Designing a nanobody against an acyl carrier protein

The target was an acyl carrier protein from Lachnospiraceae.

Target sequence: MNNIEMKIRTIIERHMPSPGIEVIIGDDTDLVEDLGFDSISFFSLLLDLEQEFGISFLCFEIESLVFKNIIKMVKDKMQK

Starting nanobody, numbered sequentially along the chain: DVQLVESGGGLVQPGGSLRLSCAYSGSGYIILSVDWYRQAPGKERELVAGISSDLGLRADSTNYADSVKGRFTISRDSAKNTVYLQMNSLKPEDTAVYYCNAKALGARGSSKYWGQGTQVTVSS

Structure prediction before any mutation:
């Protein structure tokens, strides 16, 4: 597990709907179906990812709600 | 999946105003963008206005067809899961069925969904 993945995991956990139940986030975890994200929490997460990693997303670039694909999107944007 | 319901259409005199609503519902999705289209009798469906989340600007991004710029305003109330089209200074050529179209992200990626449409008639 690398530093980027750990930071993303922490940010995701910060935005999860309460009541603070511990949930295991795996590669195939869907933020909406498995973690209960809604539109507000999801876009708040994306804004925090932008700030943490110094990147910018465009809405059409958001193609997945799955943890491993969110990591890939962040890493791809960081290589620019 | 995502369901879209348009409302707010009706009969209005030229120069009048209407506010259309596009309410979206369903589970397991995130709405990325919503567009309004219209289709007049005997014509092809055309884009009127769109609204999308533009995280690079940290705000919603909007666009309009040239024929409605300055008269129509698209907006979103995410707490109500609704997109609005405020239509001012209506003209007879705005007469059409108005449809909302949403790009929604779910477990299998993104897809586009259409509402059933709401009639707008601008006539004396």
């Amino acid at each position: 597990m690398n530093n980027i993945e750990m930071k993303i995991r922490t940010i995701i956990e910060r935005h999860m709907p309460s009541p603070g139940i511990e949930v295991i986030i795996g590669d195939d975890t869907d933020l909406v179906e498995d973690l209960g994200f809604d539109s507000i929490s999801f876009f708040s997460l994306l804004l925090d990812l932008e700030q943490e990693f110094g990147i910018s997303f465009l809405c059409f670039e958001i193609e997945s709600l799955v943890f491993k694909n969110i990591i890939k999107m962040v890493k791809d944007k960081m290589q620019k | 999946d995502v369901q879209l319901v348009e409302s707010g259409g009706g009969l209005v005199q030229p120069g009048g105003s209407l506010r259309l609503s596009c309410a979206y519902s369903g589970s397991g999705y995130i709405i990325l963008s919503v567009d309004w289209y219209r289709q007049a009798p005997g014509k092809e469906r055309e884009l009127v206005a769109g609204i999308s989340s533009d995280l690079g600007l940290r705000a919603d991004s909007t666009n309009y067809a040239d024929s409605v710029k300055g008269r129509f305003t698209i907006s979103r109330d995410s707490a109500k899961n609704t997109v609005y089209l405020q239509m001012n200074s209506l003209k007879p050529e705005d007469t059409a069925v108005y449809y909302c179209n949403a790009k929604a992200l779910g477990a299998r990626g993104s897809s586009k969904y259409w509402g059933q449409g709401t009639q707008v008639t601008v006539s004396s």

All structures and binding effects described here are predictions from computer models of the interface, not measurements.

The first variant, Ser27Leu/Ile30Leu/Ile31Asp/Gly106Trp, altered the binder's CDR1 and CDR3. The starting design had no reliable binding mode, so the old residues had no assignable partners. Predicted affinity fell. The variant also lacked a dependable position on the target, leaving no contacts to explain the result.

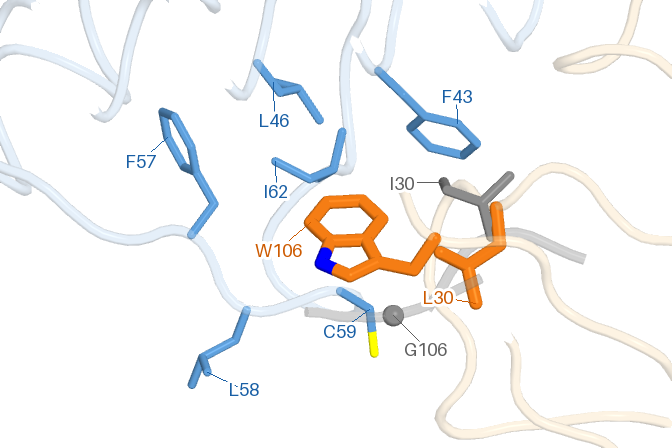
Ile30Leu and Gly106Trp near target Phe43, Phe57 and Ile62, with the old binder overlaid on the new pose; old side chains are gray, new ones orange and target residues blue. Each close-up shows one of several predicted models, with close polar atoms joined by dashes; a bond that most other predictions lack is treated as absent in the text.

Leu55Phe/Gly56Pro in CDR2 was combined with Leu105Met in CDR3, again at positions without known partners. This too lowered predicted affinity. The binding mode remained uncertain, and the starting design stayed the parent.

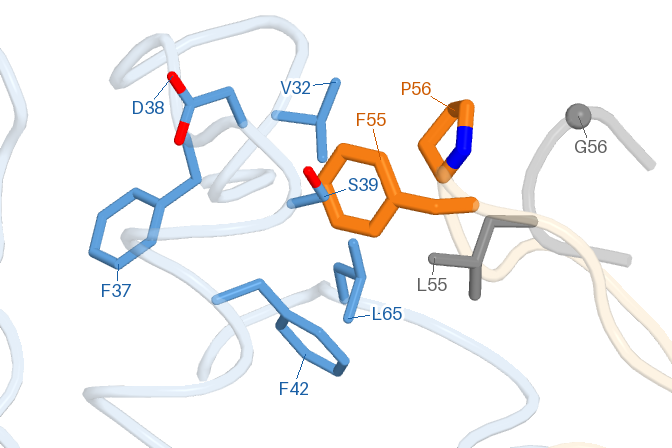
Leu55Phe and Gly56Pro near target Val32, Phe42 and Leu65, with the old binder overlaid on the new pose.

Ser52Trp/Lys103Arg/Ala107Arg/Ser110Arg put an aromatic ring in CDR2 and arginines in CDR3, replacing residues whose contacts were likewise undefined. Predicted affinity rose, and the variant became the parent. A credible complex now emerged. Binder Trp52 lay against target Cys59. Arg107 formed salt bridges with target Glu33 and Asp34, while Arg110 paired with target Glu63 and hydrogen-bonded to the backbone of Phe60. Arg103 found no consistent partner. Long, positive side chains plausibly suited this acidic surface, although no single change could be credited.

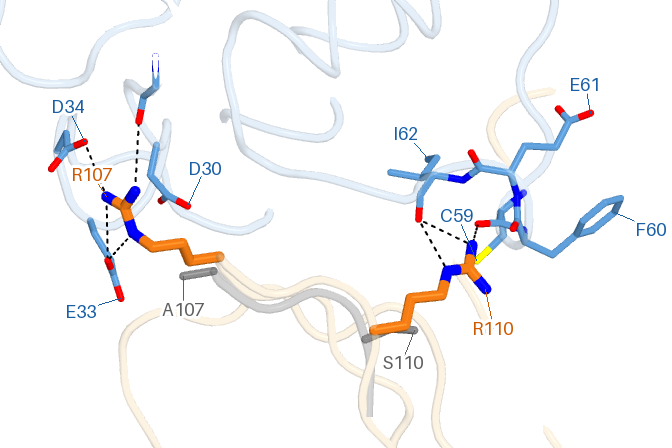
Ala107Arg and Ser110Arg with target Glu33, Asp34, Phe60 and Ile62.

Next came Gly56Glu/Leu105Val. Binder Gly56 had no regular contact, whereas Leu105 touched target Phe42 and the loop from Ile62 to Leu65. The pair raised predicted affinity and was carried forward. Val105 kept to target Glu63, Ser64 and Leu65, and Glu56 had no lasting partner. Elsewhere, binder Leu32 gained target Ile62 and Trp52 gained Phe60. The shorter valine may have let neighboring side chains settle against the loop, but its effect was not separated from that of the glutamate.

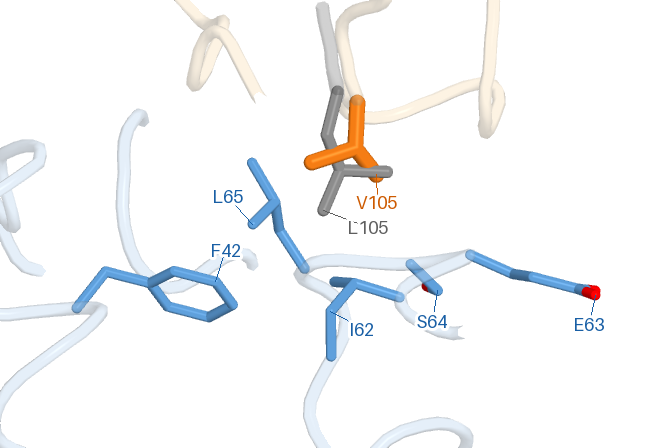
Leu105Val with target Phe42 and Ile62 through Leu65.

Leu32Asn/Ser53Arg replaced the CDR1 leucine resting on target Ile62 and the CDR2 serine beside target Phe43. Predicted affinity dropped sharply. The model no longer placed the binder reliably. Asparagine would bring a polar amide to a hydrophobic contact, a likely cost, though the arginine may also have contributed.

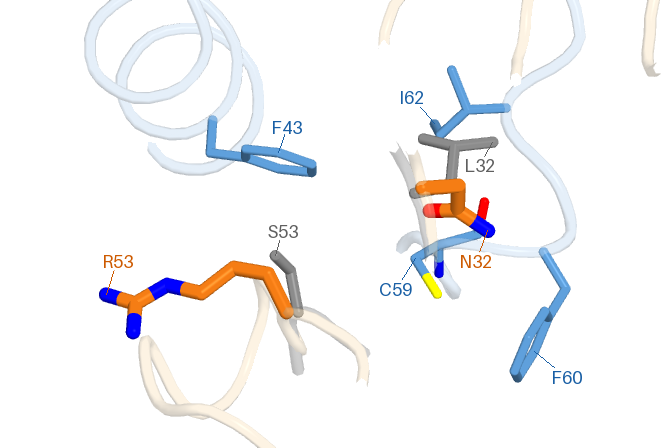
Leu32Asn and Ser53Arg, overlaid on the parent's pose, with target Phe43 and Ile62.

In Leu32Ile/Leu55Pro, the same leucine changed along with binder Leu55, which covered a hydrophobic patch of target Phe43, Leu46, Leu47 and Phe57. A large fall in predicted affinity followed. Ile32 retained target Ile62 and added Cys59, and Val105 also reached Ile62, but Pro55 held only Phe43. Proline was probably too compact to cover the patch, and the contacts gained elsewhere did not make up for it.

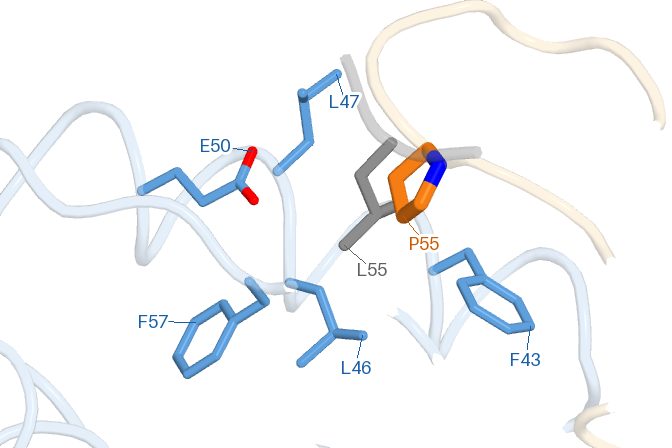
Leu55Pro with target Phe43, Leu46, Leu47 and Phe57.

Ser33Thr/Ser53Lys/Leu55Ile changed a CDR1 serine that grazed target Phe60, the serine beside Phe43 and the leucine on the hydrophobic patch. The variant was predicted to bind much more weakly. It had no well-defined complex. Branching at binder position 33 or 55 might have disturbed the fit, as might the long lysine, and this variant alone could not distinguish among them.

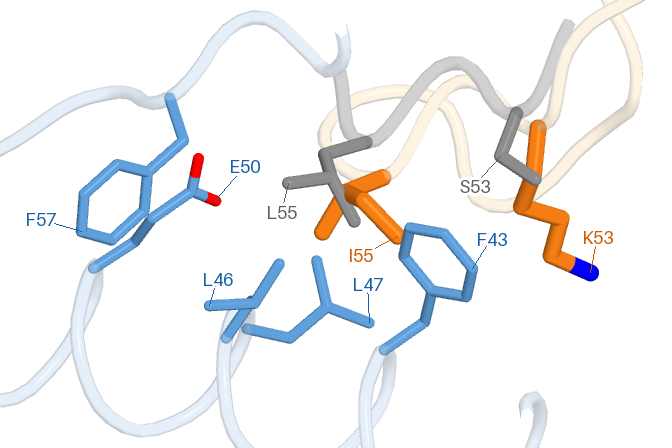
Ser53Lys and Leu55Ile, overlaid on the parent's pose, with target Phe43, Leu46 and Phe57.

Arg110Ser/Lys112Asp made CDR3 less positive. In the parent, Arg110 bonded to the backbone of target Phe60 and lay along Ile62 and Glu63, while Lys112 had no persistent contact. Predicted affinity fell steeply. No trustworthy binding mode remained. Serine probably could not span the distance that arginine had bridged to the target loop.

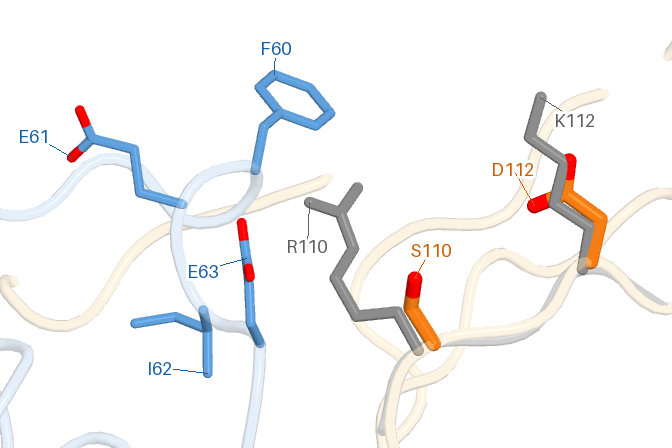
Arg110Ser and Lys112Asp, overlaid on the parent's pose, with target Phe60 through Glu63.

Ile30Lys/Ser33Val/Ser53Asn/Gly106Ala involved all three CDRs. Binder Ile30 nestled among target Val32, Asp38, Ser39, Phe42, Phe43 and Leu65. Ser33 and Ser53 bordered target Phe60 and Phe43, respectively, and Gly106 brushed target Asp30 and Leu65. The result was far lower predicted affinity. The binder lost its defined position, perhaps because a charged lysine was ill suited to the largely nonpolar site around Ile30, although the other changes could share the blame.

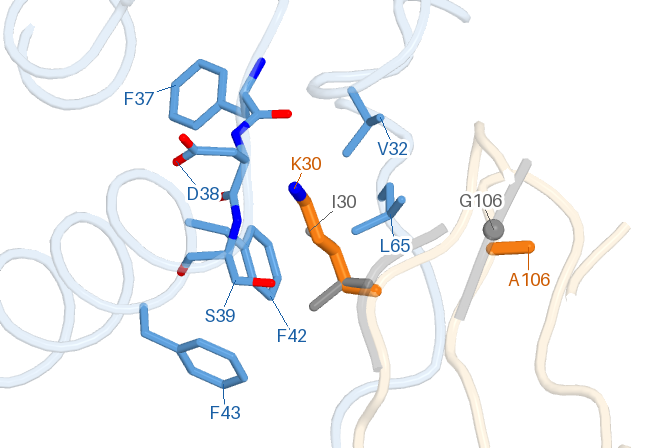
Ile30Lys and Gly106Ala, overlaid on the parent's pose, with target Val32, Phe42, Phe43 and Leu65.

Ser53Lys/Leu55Ile/Arg58Pro revisited the CDR2 residues facing target Phe43 and the hydrophobic patch, and also replaced an arginine that leaned on target Leu47. Predicted affinity increased, making this the new parent. Lys53 lay against target Phe43, presumably through its hydrocarbon stem, and Ile55 covered Phe43, Leu46 and Phe57. Pro58 made no sustained contact but may have stiffened the loop. Binder Glu56 now hydrogen-bonded to target Ser56 and touched Glu50, despite their like charges. Lys53 and Ile55 were therefore acceptable in this setting. Their earlier showing probably reflected the presence of Thr33, the absence of Pro58, or both.

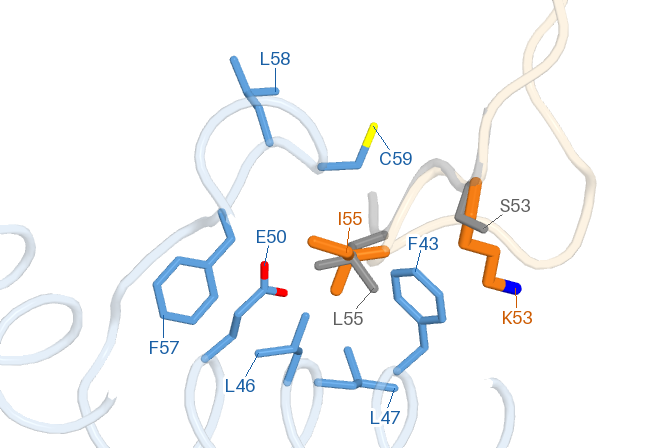
Ser53Lys and Leu55Ile with target Phe43, Leu46, Leu47 and Phe57.

Ile30His/Ile55Phe put rings in place of binder Ile30, in the site lined by target Val32, Phe42 and Leu65, and Ile55, on target Phe43, Leu46 and Phe57. Predicted affinity declined greatly. The complex became too uncertain to interpret. Histidine is more polar than isoleucine and phenylalanine is bulkier, so either could have spoiled a close fit.

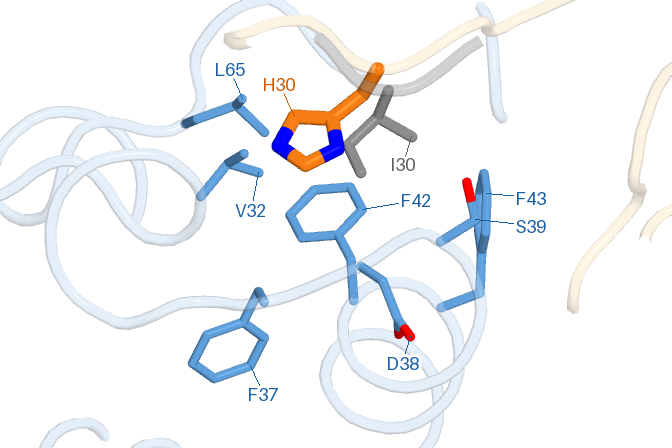
Ile30His, overlaid on the parent's pose, with target Val32, Phe42, Phe43 and Leu65.

Gly28Ser/Ile30Val/Gly106Lys shortened the same CDR1 isoleucine and gave side chains to two glycines. Binder Gly28 had skimmed target Val32, Glu33 and Leu65, and Gly106 had lightly touched target Asp30 and Leu65. Here predicted affinity went down markedly. No convincing binding mode was found. Valine may have underfilled the site, or the glycine positions may have lacked room for anything larger.

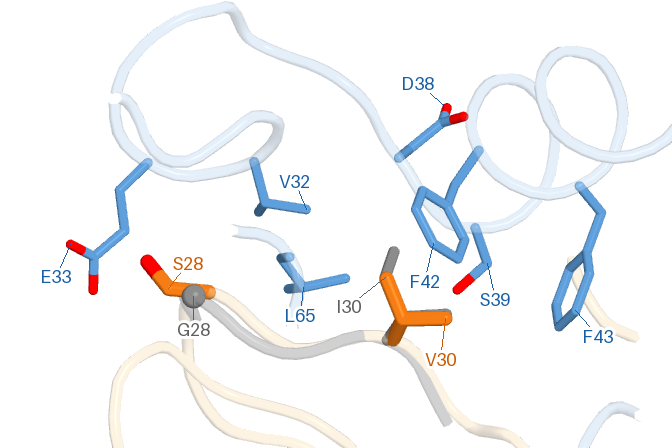
Gly28Ser and Ile30Val, overlaid views aside, are shown with target Val32, Glu33, Phe42 and Leu65.

Ser33Pro/Val105Leu altered the binder serine at the edge of target Phe60 and restored leucine where valine contacted target Glu63, Ser64 and Leu65. The combination brought a large decrease in predicted affinity. Its placement on the target was unresolved. Since Leu105 had been compatible with an earlier complex, suspicion fell more on the proline. Threonine, valine and proline at binder position 33 had now all accompanied large losses, though always alongside other changes.

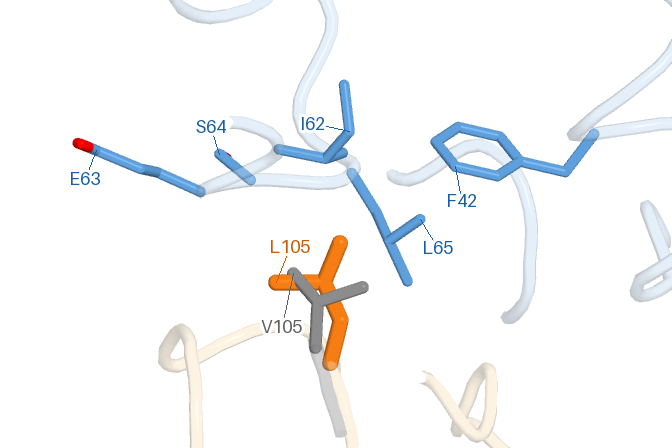
Val105Leu with target Phe42 and Ile62 through Leu65.

Ile30Val/Gly106Lys again changed the isoleucine in the nonpolar site and the glycine near target Asp30 and Leu65, this time leaving binder Gly28 intact. Predicted affinity was far below the parent's. Once more there was no settled complex. Gly28Ser was thus unnecessary for the loss, but the effects of the smaller valine and the larger lysine remained entangled.

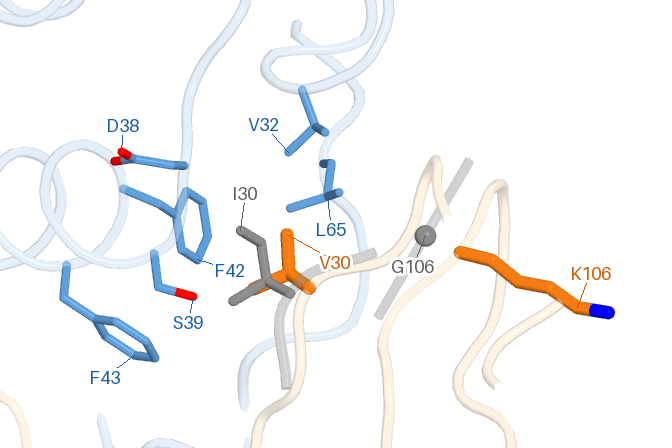
Ile30Val and Gly106Lys, overlaid on the parent's pose, with target Val32, Phe42, Phe43 and Leu65.

Val34Thr/Lys112Asp changed residues in CDR1 and CDR3 that had no regular contact with the target. Predicted affinity went up, and both changes entered the parent. Neither new residue engaged the target consistently, but binder Arg110 gained a hydrogen bond to the backbone of target Ile62 and a backbone-to-backbone bond with Glu63. The benefit was probably indirect, perhaps through the shape of CDR3. Tolerance of Asp112 here also pointed to removal of Arg110 as the likelier problem in Arg110Ser/Lys112Asp.

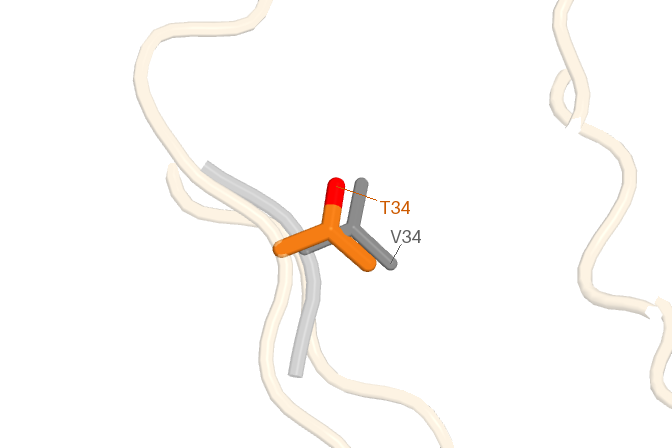
Val34Thr, with no target residue close enough to be drawn.

Ile55Leu/Glu56Ser returned to CDR2. In the current parent, Ile55 contacted target Phe43, Leu46, Leu47 and Phe57, and Glu56 lay against target Glu50 while bonding to target Ser56. Predicted affinity fell. Leu55 still covered most of the patch, exchanging Leu47 for Glu50, but the binder's new serine had no stable partner. Losing the hydrogen bond and packing may have outweighed any relief of charge repulsion, although the leucine could also have mattered.

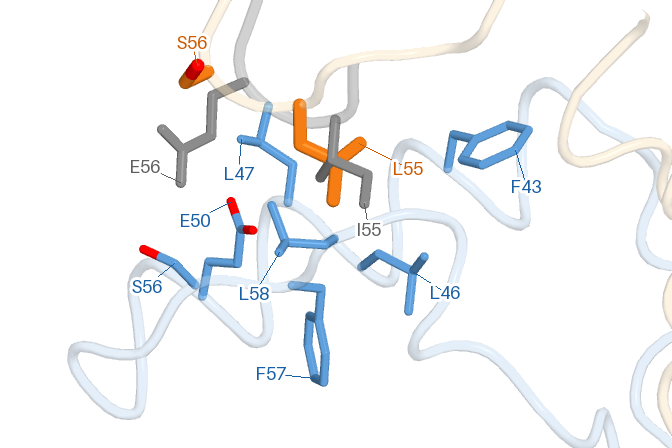
Ile55Leu and Glu56Ser with target Phe43, Leu47, Glu50, Ser56 and Phe57.

Val105Thr/Arg110Ala changed the binder valine resting on target Glu63 through Leu65, and the arginine that paired with Glu63 and bonded to the backbone of that loop. Predicted affinity suffered a large drop. The model lost its defined binding mode. Threonine added polarity at a packing contact, and alanine could supply neither the salt bridge nor the side-chain hydrogen bonds. The result agreed with the earlier loss on replacing Arg110, though neither variant isolated it.

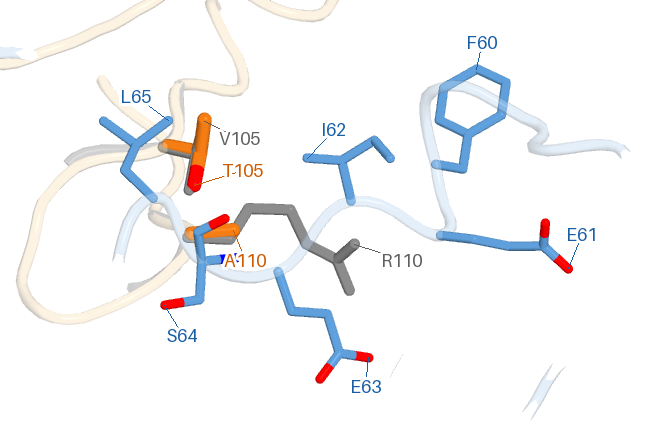
Val105Thr and Arg110Ala, overlaid on the parent's pose, with target Phe60 through Leu65.

The best design overall was the parent formed by Val34Thr/Lys112Asp. Relative to the start, it carried Val34Thr/Ser52Trp/Ser53Lys/Leu55Ile/Gly56Glu/Arg58Pro/Lys103Arg/Leu105Val/Ala107Arg/Ser110Arg/Lys112Asp. Its predicted affinity was far higher, and its interface was modelled with moderate confidence.

Final sequence: DVQLVESGGGLVQPGGSLRLSCAYSGSGYIILSTDWYRQAPGKERELVAGIWKDIELPADSTNYADSVKGRFTISRDSAKNTVYLQMNSLKPEDTAVYYCNARAVGRRGRSDYWGQGTQVTVSS

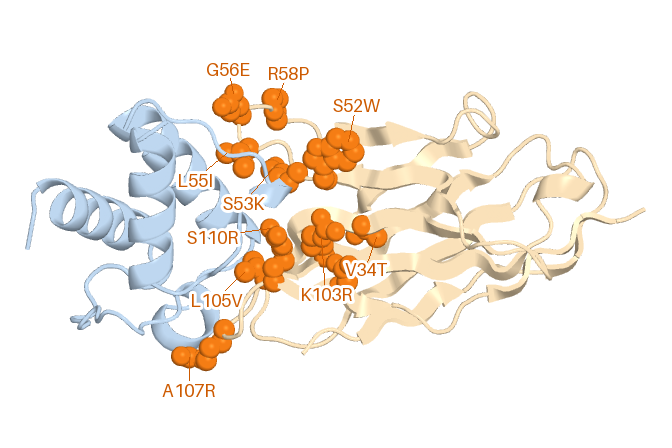
The final complex, with the target pale blue, the binder pale orange and side chains that differ from the start as orange spheres.

Taken together, the predictions favored a hydrophobic center around target Phe43, flanked by arginines. In the binder's CDR1, they favored Ile30 in the site lined by target Val32, Phe42 and Leu65, and Leu32 against target Phe43 and Ile62. In CDR2, they favored Trp52 on target Cys59 and Phe60, Lys53 along Phe43, an aliphatic Ile55 over Phe43, Leu46, Leu47 and Phe57, and a glutamate at 56 able to bond to target Ser56. In CDR3, they favored compact Val105 against the target loop, Arg107 paired with target Glu33 and Asp34, and Arg110 engaging Glu63 and the nearby backbone.

The predictions argued against replacing binder Ile30, putting a polar residue at 32, using proline or phenylalanine at 55, enlarging Ser33 or Gly106, and shortening Arg110. Because every variant combined several changes, these preferences were inferences, best supported where the same pattern recurred.